Scientist: An aspartate sits between a proline and an arginine in a loop of our target, an HTH LytTR-type domain-containing protein, and an antibody Fv is modelled around it.

The target sequence: QQAPLVTEPAFAYFKTDKRLEQVLFADIEYVEALGDYLRIFLPDRNIVTHLTVKKLLEILPNGLFVRVHRSHIVQLRHIRSMEGNMLRLSSGKELLIGPNYRDEVRNLMKQRLANP

The starting Fv: VH: EVQLVESGGDLVKPGGSLKLSCAASRFDFELHLMSWVRQTPDKRLEWVATITLYGSRTYYPDSVKGRFTISRDNAKNTLYLQMSSLRSEDTAMYYCARHWDYVMAYWGQGTSVTVSS VL: DVVMTQTPLSLPVSLGDQASISCRSSQSVVDSSGVAYLHWYLQKPGQSPKVLMYKATNRFSGVSDRFSGSGSGTDFTLKISRVEAEDLGVYFCSQFQQGRSTFGAGTKLELK

This is the structural model for those sequences.
Amino acid sequence: QQAPLVTEPAFAYFKTDKRLEQVLFADIEYVEALGDYLRIFLPDRNIVTHLTVKKLLEILPNGLFVRVHRSHIVQLRHIRSMEGNMLRLSSGKELLIGPNYRDEVRNLMKQRLANP
Amino acid sequence: EVQLVESGGDLVKPGGSLKLSCAASRFDFELHLMSWVRQTPDKRLEWVATITLYGSRTYYPDSVKGRFTISRDNAKNTLYLQMSSLRSEDTAMYYCARHWDYVMAYWGQGTSVTVSS
Amino acid sequence: DVVMTQTPLSLPVSLGDQASISCRSSQSVVDSSGVAYLHWYLQKPGQSPKVLMYKATNRFSGVSDRFSGSGSGTDFTLKISRVEAEDLGVYFCSQFQQGRSTFGAGTKLELK
Repeated sequence: QQAPLVTEPAFAYFKTDKRLEQVLFADIEYVEALGDYLRIFLPDRNIVTHLTVKKLLEILPNGLFVRVHRSHIVQLRHIRSMEGNMLRLSSGKELLIGPNYRDEVRNLMKQRLANP
Repeated sequence: EVQLVESGGDLVKPGGSLKLSCAASRFDFELHLMSWVRQTPDKRLEWVATITLYGSRTYYPDSVKGRFTISRDNAKNTLYLQMSSLRSEDTAMYYCARHWDYVMAYWGQGTSVTVSS
Repeated sequence: DVVMTQTPLSLPVSLGDQASISCRSSQSVVDSSGVAYLHWYLQKPGQSPKVLMYKATNRFSGVSDRFSGSGSGTDFTLKISRVEAEDLGVYFCSQFQQGRSTFGAGTKLELK
């Protein structure tokens, strides 16, 4: 008997200083680490939560997010262009890909290239 | 070049309802936060609604909360504003706006709503 | 809500003048990382508003370097170094935070 495919959750709750915040993963543009905290950038707001980059990567949907720097995670859909090691996101945010992350980022983008 | 075209503005009586549309083109509509902003006859600007990329959150000022509903259909690249229980103070030019980097960087031409007896 | 107060409401100028417009917010519009969510729009007669400056100091694409923005916390200023005819219209400041926006009443830049 095959078990049914496990679907990944569409959202999670993050603790902030006042309350639990529900965050739909599709709304996340990027995440920035600031000391022991993460700042999660959404189109309408950002939230700050006590969590590590490693732990956040464990809960995010596989294949939709990529770590581009020791301190940054980006949703692939929001990478609008790459020039050299510079990413430009939907918001206009520019991020340099960290040296240890360049191969992974380029490999993920290569999988979506349309060139002949 | 971003294109936003509002429609559906009309003359309505107080207590009436109206649905505005904003047709979006020449950008990936589903990747952007959208808002409605109105300009009253005295030329003041008032933000009236914001909707996230997939509608997981919506925002309204107290002046319209409970009467206006923002929605979007990403498959049709269209933003909507359903207005009900309209009042004379809702008379305004209604603009659709696309956000970029937390600023409303692109605005349509507007559609005119008049609420009068 | 964050109340945005612009002064002056009307600013008569001659072409070539410097112009300065003040915007004050009822509470800080600067986040913990130092980003100010304060923006400036220009509305020319018969047109919809267009973004001029964002995040207090940044000129939007295509905006002349005659425009500069400054300020922090609750107090912000837009300056025009040499007013040209194309600069005439109504200037609005605004803030956008947590999905919500409020606008100042506007400053009409007009010829004497």

Colleague: That aspartate is the target's D44. Every structure and outcome here is computed, with nothing measured. Numbering runs sequentially along each chain; antibody residues carry HC or LC, for heavy or light chain, and the rest are the target's.

Scientist: What does HC H32E + LC S33N do?

Colleague: It ranks far worse than the start, our baseline, and is dropped. HC H32 only grazes the target's S90, and LC S33 its R39. The mutant cannot be placed reliably, and such light contacts don't explain why.

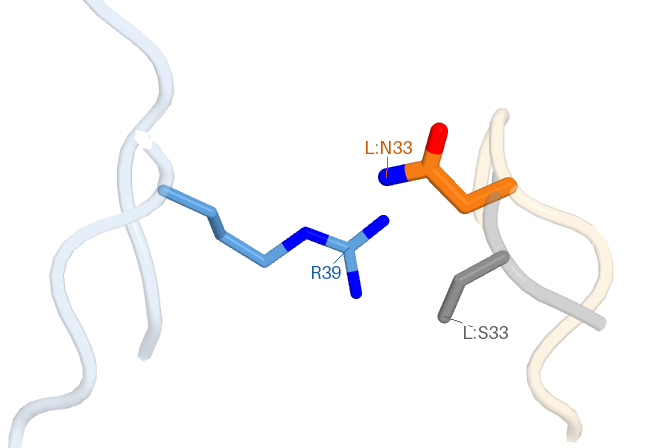
LC S33N near the target's R39, with the old side chain gray, the new one orange and target residues blue. Only one of the repeated predictions is pictured each time, with dashes for its possible hydrogen bonds; the text counts only contacts that most of the models share.

Scientist: And HC D101S + Y102W, in CDR-H3?

Colleague: Predicted binding is reduced, so the baseline stays. HC Y102 hydrogen-bonds to the backbone of the target's L42. Tryptophan keeps that bond, adds one to P43 and lies against R45 and N46, but HC S101 loses the backbone hydrogen bond to S91. That loss may outweigh the gains, or the larger ring may fit poorly.

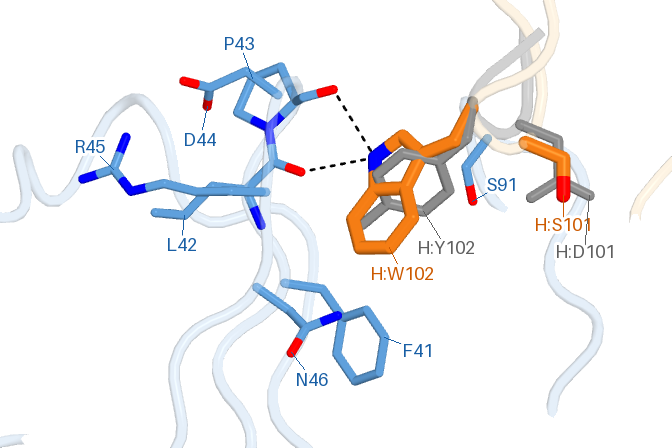
HC D101S + Y102W with the target's F41 to N46 and S91.

Scientist: What about HC L31E alone, in CDR-H1?

Colleague: This is expected to be a much weaker binder, and we leave it. The leucine nestles against the target's R77, H78 and R80; with glutamate, no dependable complex emerges. An acid might seem suited to arginines, but this spot probably needs nonpolar packing, and partly burying a charge costs it its surrounding water.

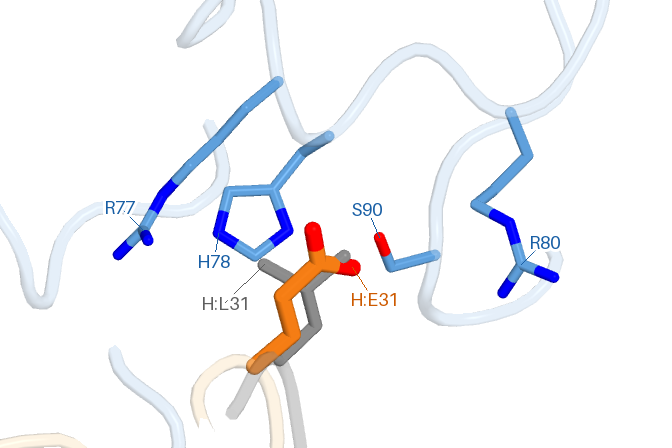
HC L31E with the target's R77, H78, R80 and S90.

Scientist: How does HC D28P + T58I fare?

Colleague: It ranks better and becomes the baseline. HC 28 trades a salt bridge with the target's R80 for a proline resting against that residue. HC 58, in CDR-H2, has no consistent contact either way. Proline may steady CDR-H1, and exposed salt bridges are often worth little, but neither mutation can be credited alone.

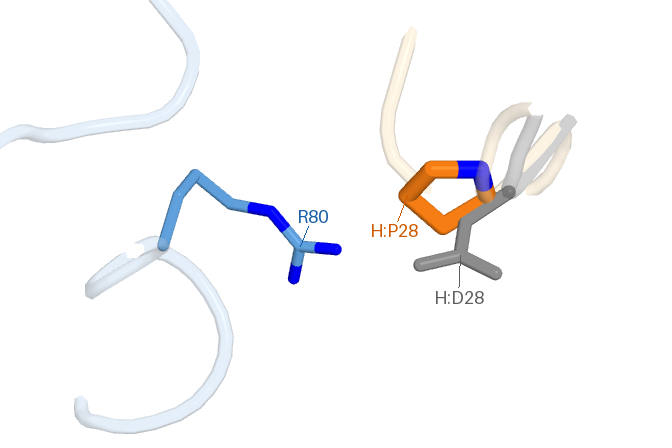
HC D28P beside the target's R80.

Scientist: Then HC L31G + Y102R with LC S33V?

Colleague: That mutant ranks worse and isn't kept. Glycine gives up the leucine's packing with the target's R77 and H78, just brushing R80 and S90. HC R102 keeps the tyrosine's backbone bonds, to L42 and in this baseline R45, and adds bonds to P43 and N46, though it no longer lies against D44. LC V33 settles against R39, while LC S32 loses its bond to R39 and LC Q98 its packing with R45. The missing leucine is a plausible cause.

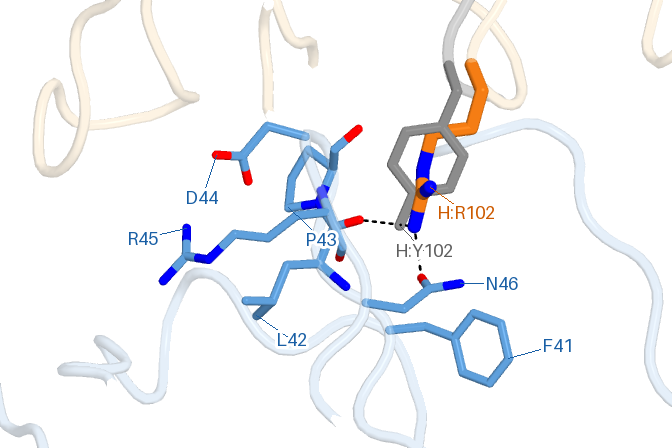
HC Y102R with the target's F41 to N46.

Scientist: What happens with HC L53P + S56N, in CDR-H2?

Colleague: Predicted binding is essentially unchanged, and the baseline stands. Proline meets the target's P43 as leucine does. Asparagine preserves the serine's hydrogen bond to D27 and adds contact with L24. Nearby, HC R57 switches its salt bridge from E21 to D44. Both replacements seem to do much the same jobs as the originals.

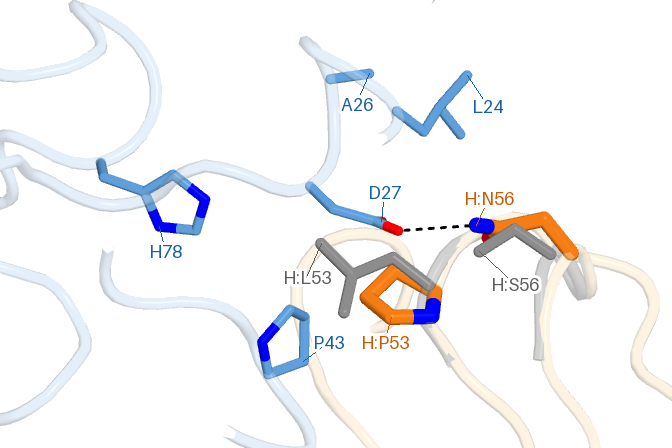
HC L53P + S56N with the target's L24, A26, D27, P43 and H78.

Scientist: And HC Y102L by itself?

Colleague: Predicted binding falls sharply, so tyrosine stays. Leucine still touches the target's D44 but loses the packing with R45 and the bonds to the L42 and R45 backbone. Meanwhile, the hydrogen bond to R39 passes from LC S32 to LC S33. I infer that HC 102 needs reach and a hydrogen-bonding group, both of which leucine lacks.

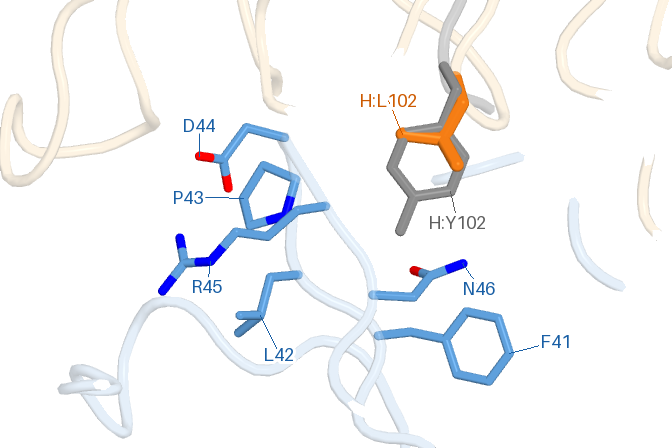
HC Y102L with the target's F41 to N46.

Scientist: How about HC Y102R with LC S33A?

Colleague: It ranks about level with the baseline, which we keep. Arginine again bonds to the backbone of the target's L42, P43 and R45, and to N46. Alanine, like serine, only skims R39. HC D101 regains its backbone bond to S91, and LC Q98 loses its packing with R45. So a long hydrogen-bond donor can apparently stand in for tyrosine, which points suspicion for the earlier arginine mutant toward HC L31G or LC S33V.

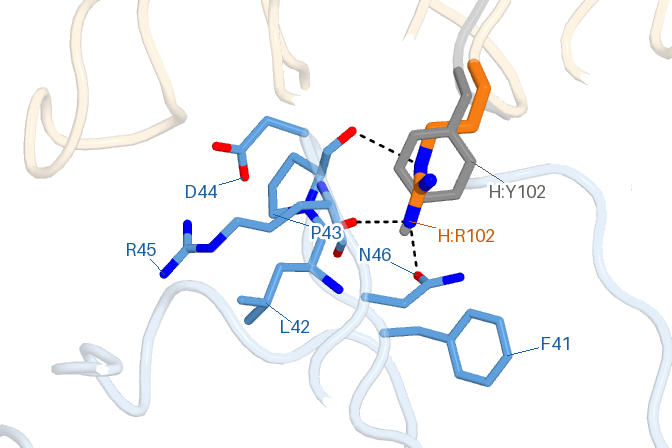
HC Y102R alongside the target's F41 to N46.

Scientist: What comes of HC L31H + L33N with LC Q98L?

Colleague: A far weaker binder is expected, and none of these is carried forward. In the baseline, HC L31 lies against the target's R77 and H78, HC L33 against P43 and D44, and LC Q98, in CDR-L3, against R45. The mutant has no trustworthy placement. Making both leucines polar could undo their packing, though the LC mutation may contribute.

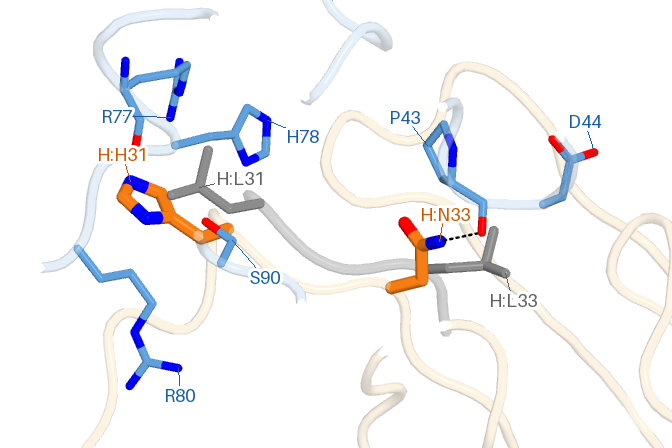
HC L31H + L33N with the target's P43, D44, R77, H78, R80 and S90.

Scientist: And HC W100T, in CDR-H3?

Colleague: Predicted binding improves, making this the new baseline. Tryptophan covers the target's S91 and G92 and hydrogen-bonds to the S91 backbone; threonine simply rests against S91. The contacts shrink, so they don't explain the gain. Perhaps the smaller side chain lets the rest of the loop sit more comfortably.

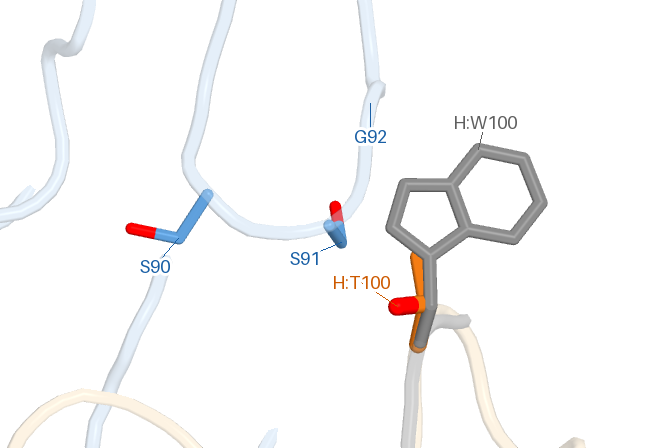
HC W100T with the target's S90, S91 and G92.

Scientist: What of HC E30D with LC S33F + V35T?

Colleague: This ranks better, and the baseline takes all three. HC E30, having lost its starting salt bridge, holds no consistent contact, whereas aspartate pairs with the target's R77. In CDR-L1, phenylalanine replaces a glancing serine and spreads over L34, R39 and V48 on the target's strands. LC T35 now brushes R39, and HC T52 gains contact with P43. An aromatic ring suits those nonpolar side chains and the arginine's flat face, but its share can't be separated from the salt bridge's.

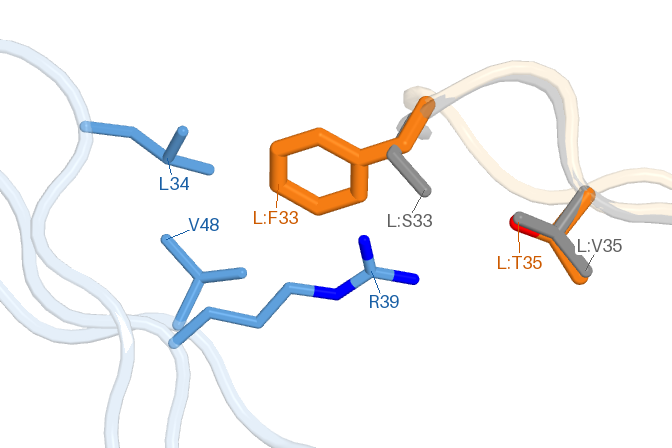
LC S33F + V35T with the target's L34, R39 and V48.

Scientist: How does HC L33W + T100S + D101K rank?

Colleague: Far worse, so the baseline holds. HC L33 sits against the target's P43 and D44, HC T100 against S91, and HC D101 just reaches S91. No reliable complex is predicted for the mutant. Tryptophan could crowd the target's loop, or the charge reversal could disturb CDR-H3.

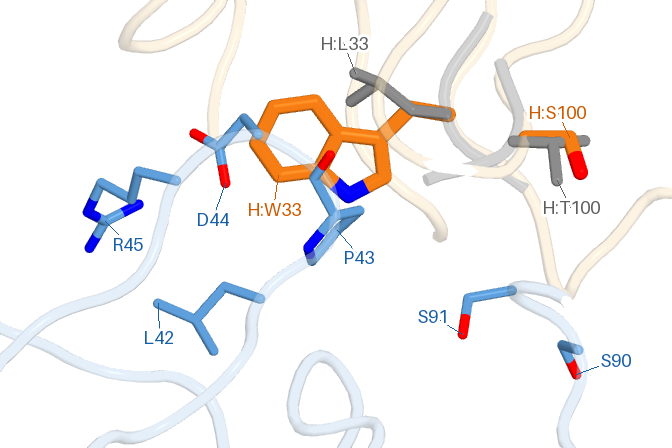
HC L33W + T100S, laid onto the baseline's pose, with the target's L42 to R45, S90 and S91.

Scientist: And LC V29L, in CDR-L1?

Colleague: Predicted binding hardly moves, and valine stays. Neither side chain makes lasting contact with the target, so this conservative swap presumably leaves the interface alone.

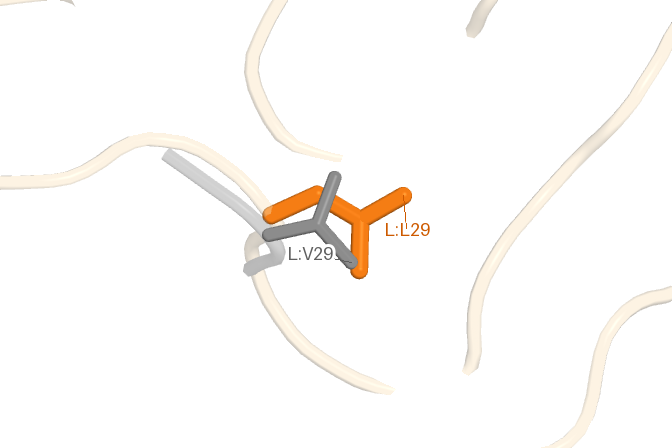
LC V29L, with no target residue close enough to be drawn.

Scientist: What about HC L33F + Y54Q with LC D31S?

Colleague: Predicted binding is greatly reduced, and the mutant is set aside. It replaces the leucine on the target's P43 and D44, the tyrosine that lies on A26 and hydrogen-bonds to R77, and the aspartate that forms a salt bridge with R39. Its position on the target is too uncertain to read, and any of these mutations could be responsible.

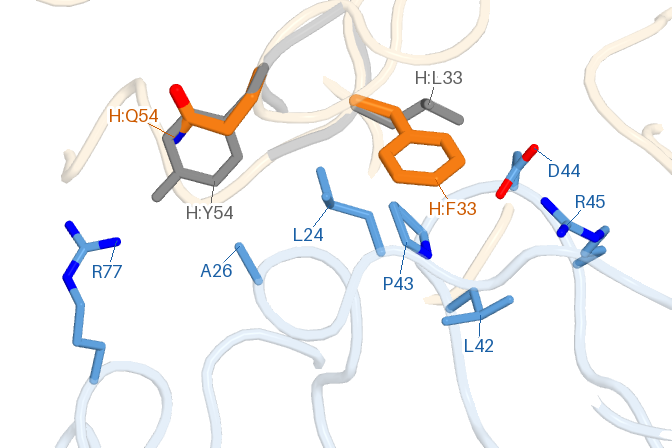
HC L33F + Y54Q, laid onto the baseline's pose, with the target's L24, A26, L42 to R45 and R77.

Scientist: And HC S56E?

Colleague: It ranks far worse and isn't adopted. Serine touches the target's L24 and hydrogen-bonds to D27. Glutamate keeps the L24 contact but puts a negative charge beside D27, and HC T52 loses its contact with P43. Repulsion is the likely reason, since neutral asparagine is tolerated here alongside HC L53P.

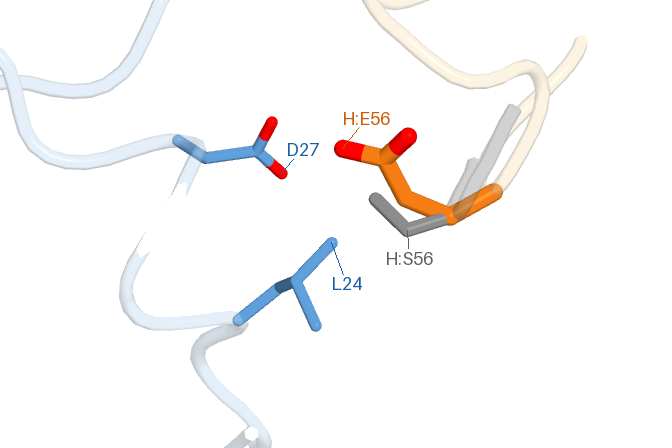
HC S56E with the target's L24 and D27.

Scientist: Which design comes out best overall?

Colleague: The one with HC D28P + E30D + T58I + W100T and LC S33F + V35T. It ranks far better than the start, and its interface is predicted with confidence.

Its sequence: VH: EVQLVESGGDLVKPGGSLKLSCAASRFPFDLHLMSWVRQTPDKRLEWVATITLYGSRIYYPDSVKGRFTISRDNAKNTLYLQMSSLRSEDTAMYYCARHTDYVMAYWGQGTSVTVSS VL: DVVMTQTPLSLPVSLGDQASISCRSSQSVVDSFGTAYLHWYLQKPGQSPKVLMYKATNRFSGVSDRFSGSGSGTDFTLKISRVEAEDLGVYFCSQFQQGRSTFGAGTKLELK

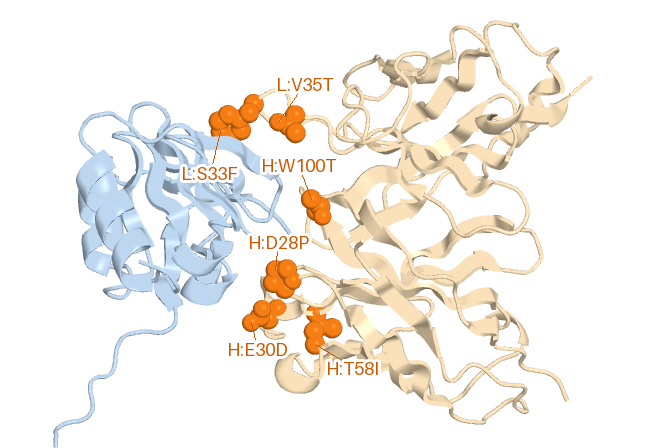
The whole final complex, with the target pale blue, the binder pale orange and side chains that differ from the start as orange spheres.

Scientist: So what does this target want from a binder?

Colleague: The predictions favor enclosing its L42 to R45 loop. HC L33, T52 and L53 pack around P43, HC Y59 and the backbone of LC Q98 and G99 hydrogen-bond to D44, and HC 102 needs a long side chain that bonds to the loop's backbone, such as tyrosine or arginine.

Around the target's R77, H78 and R80, they favor leucine at HC 31, with proline at HC 28, aspartate at HC 30 and tyrosine at HC 54. Around its L34, R39 and V48, they favor phenylalanine at LC 33 near the aspartate at LC 31. Apart from the leucine, those choices are compared only in combinations. HC 56 suits a neutral hydrogen-bonding residue facing D27, and HC 100 prefers threonine to tryptophan.

Avoid glutamate at HC 31 or HC 56 and leucine at HC 102. Be wary of replacing HC L33 too, since every mutant that does so ranks far worse, though always with other mutations present.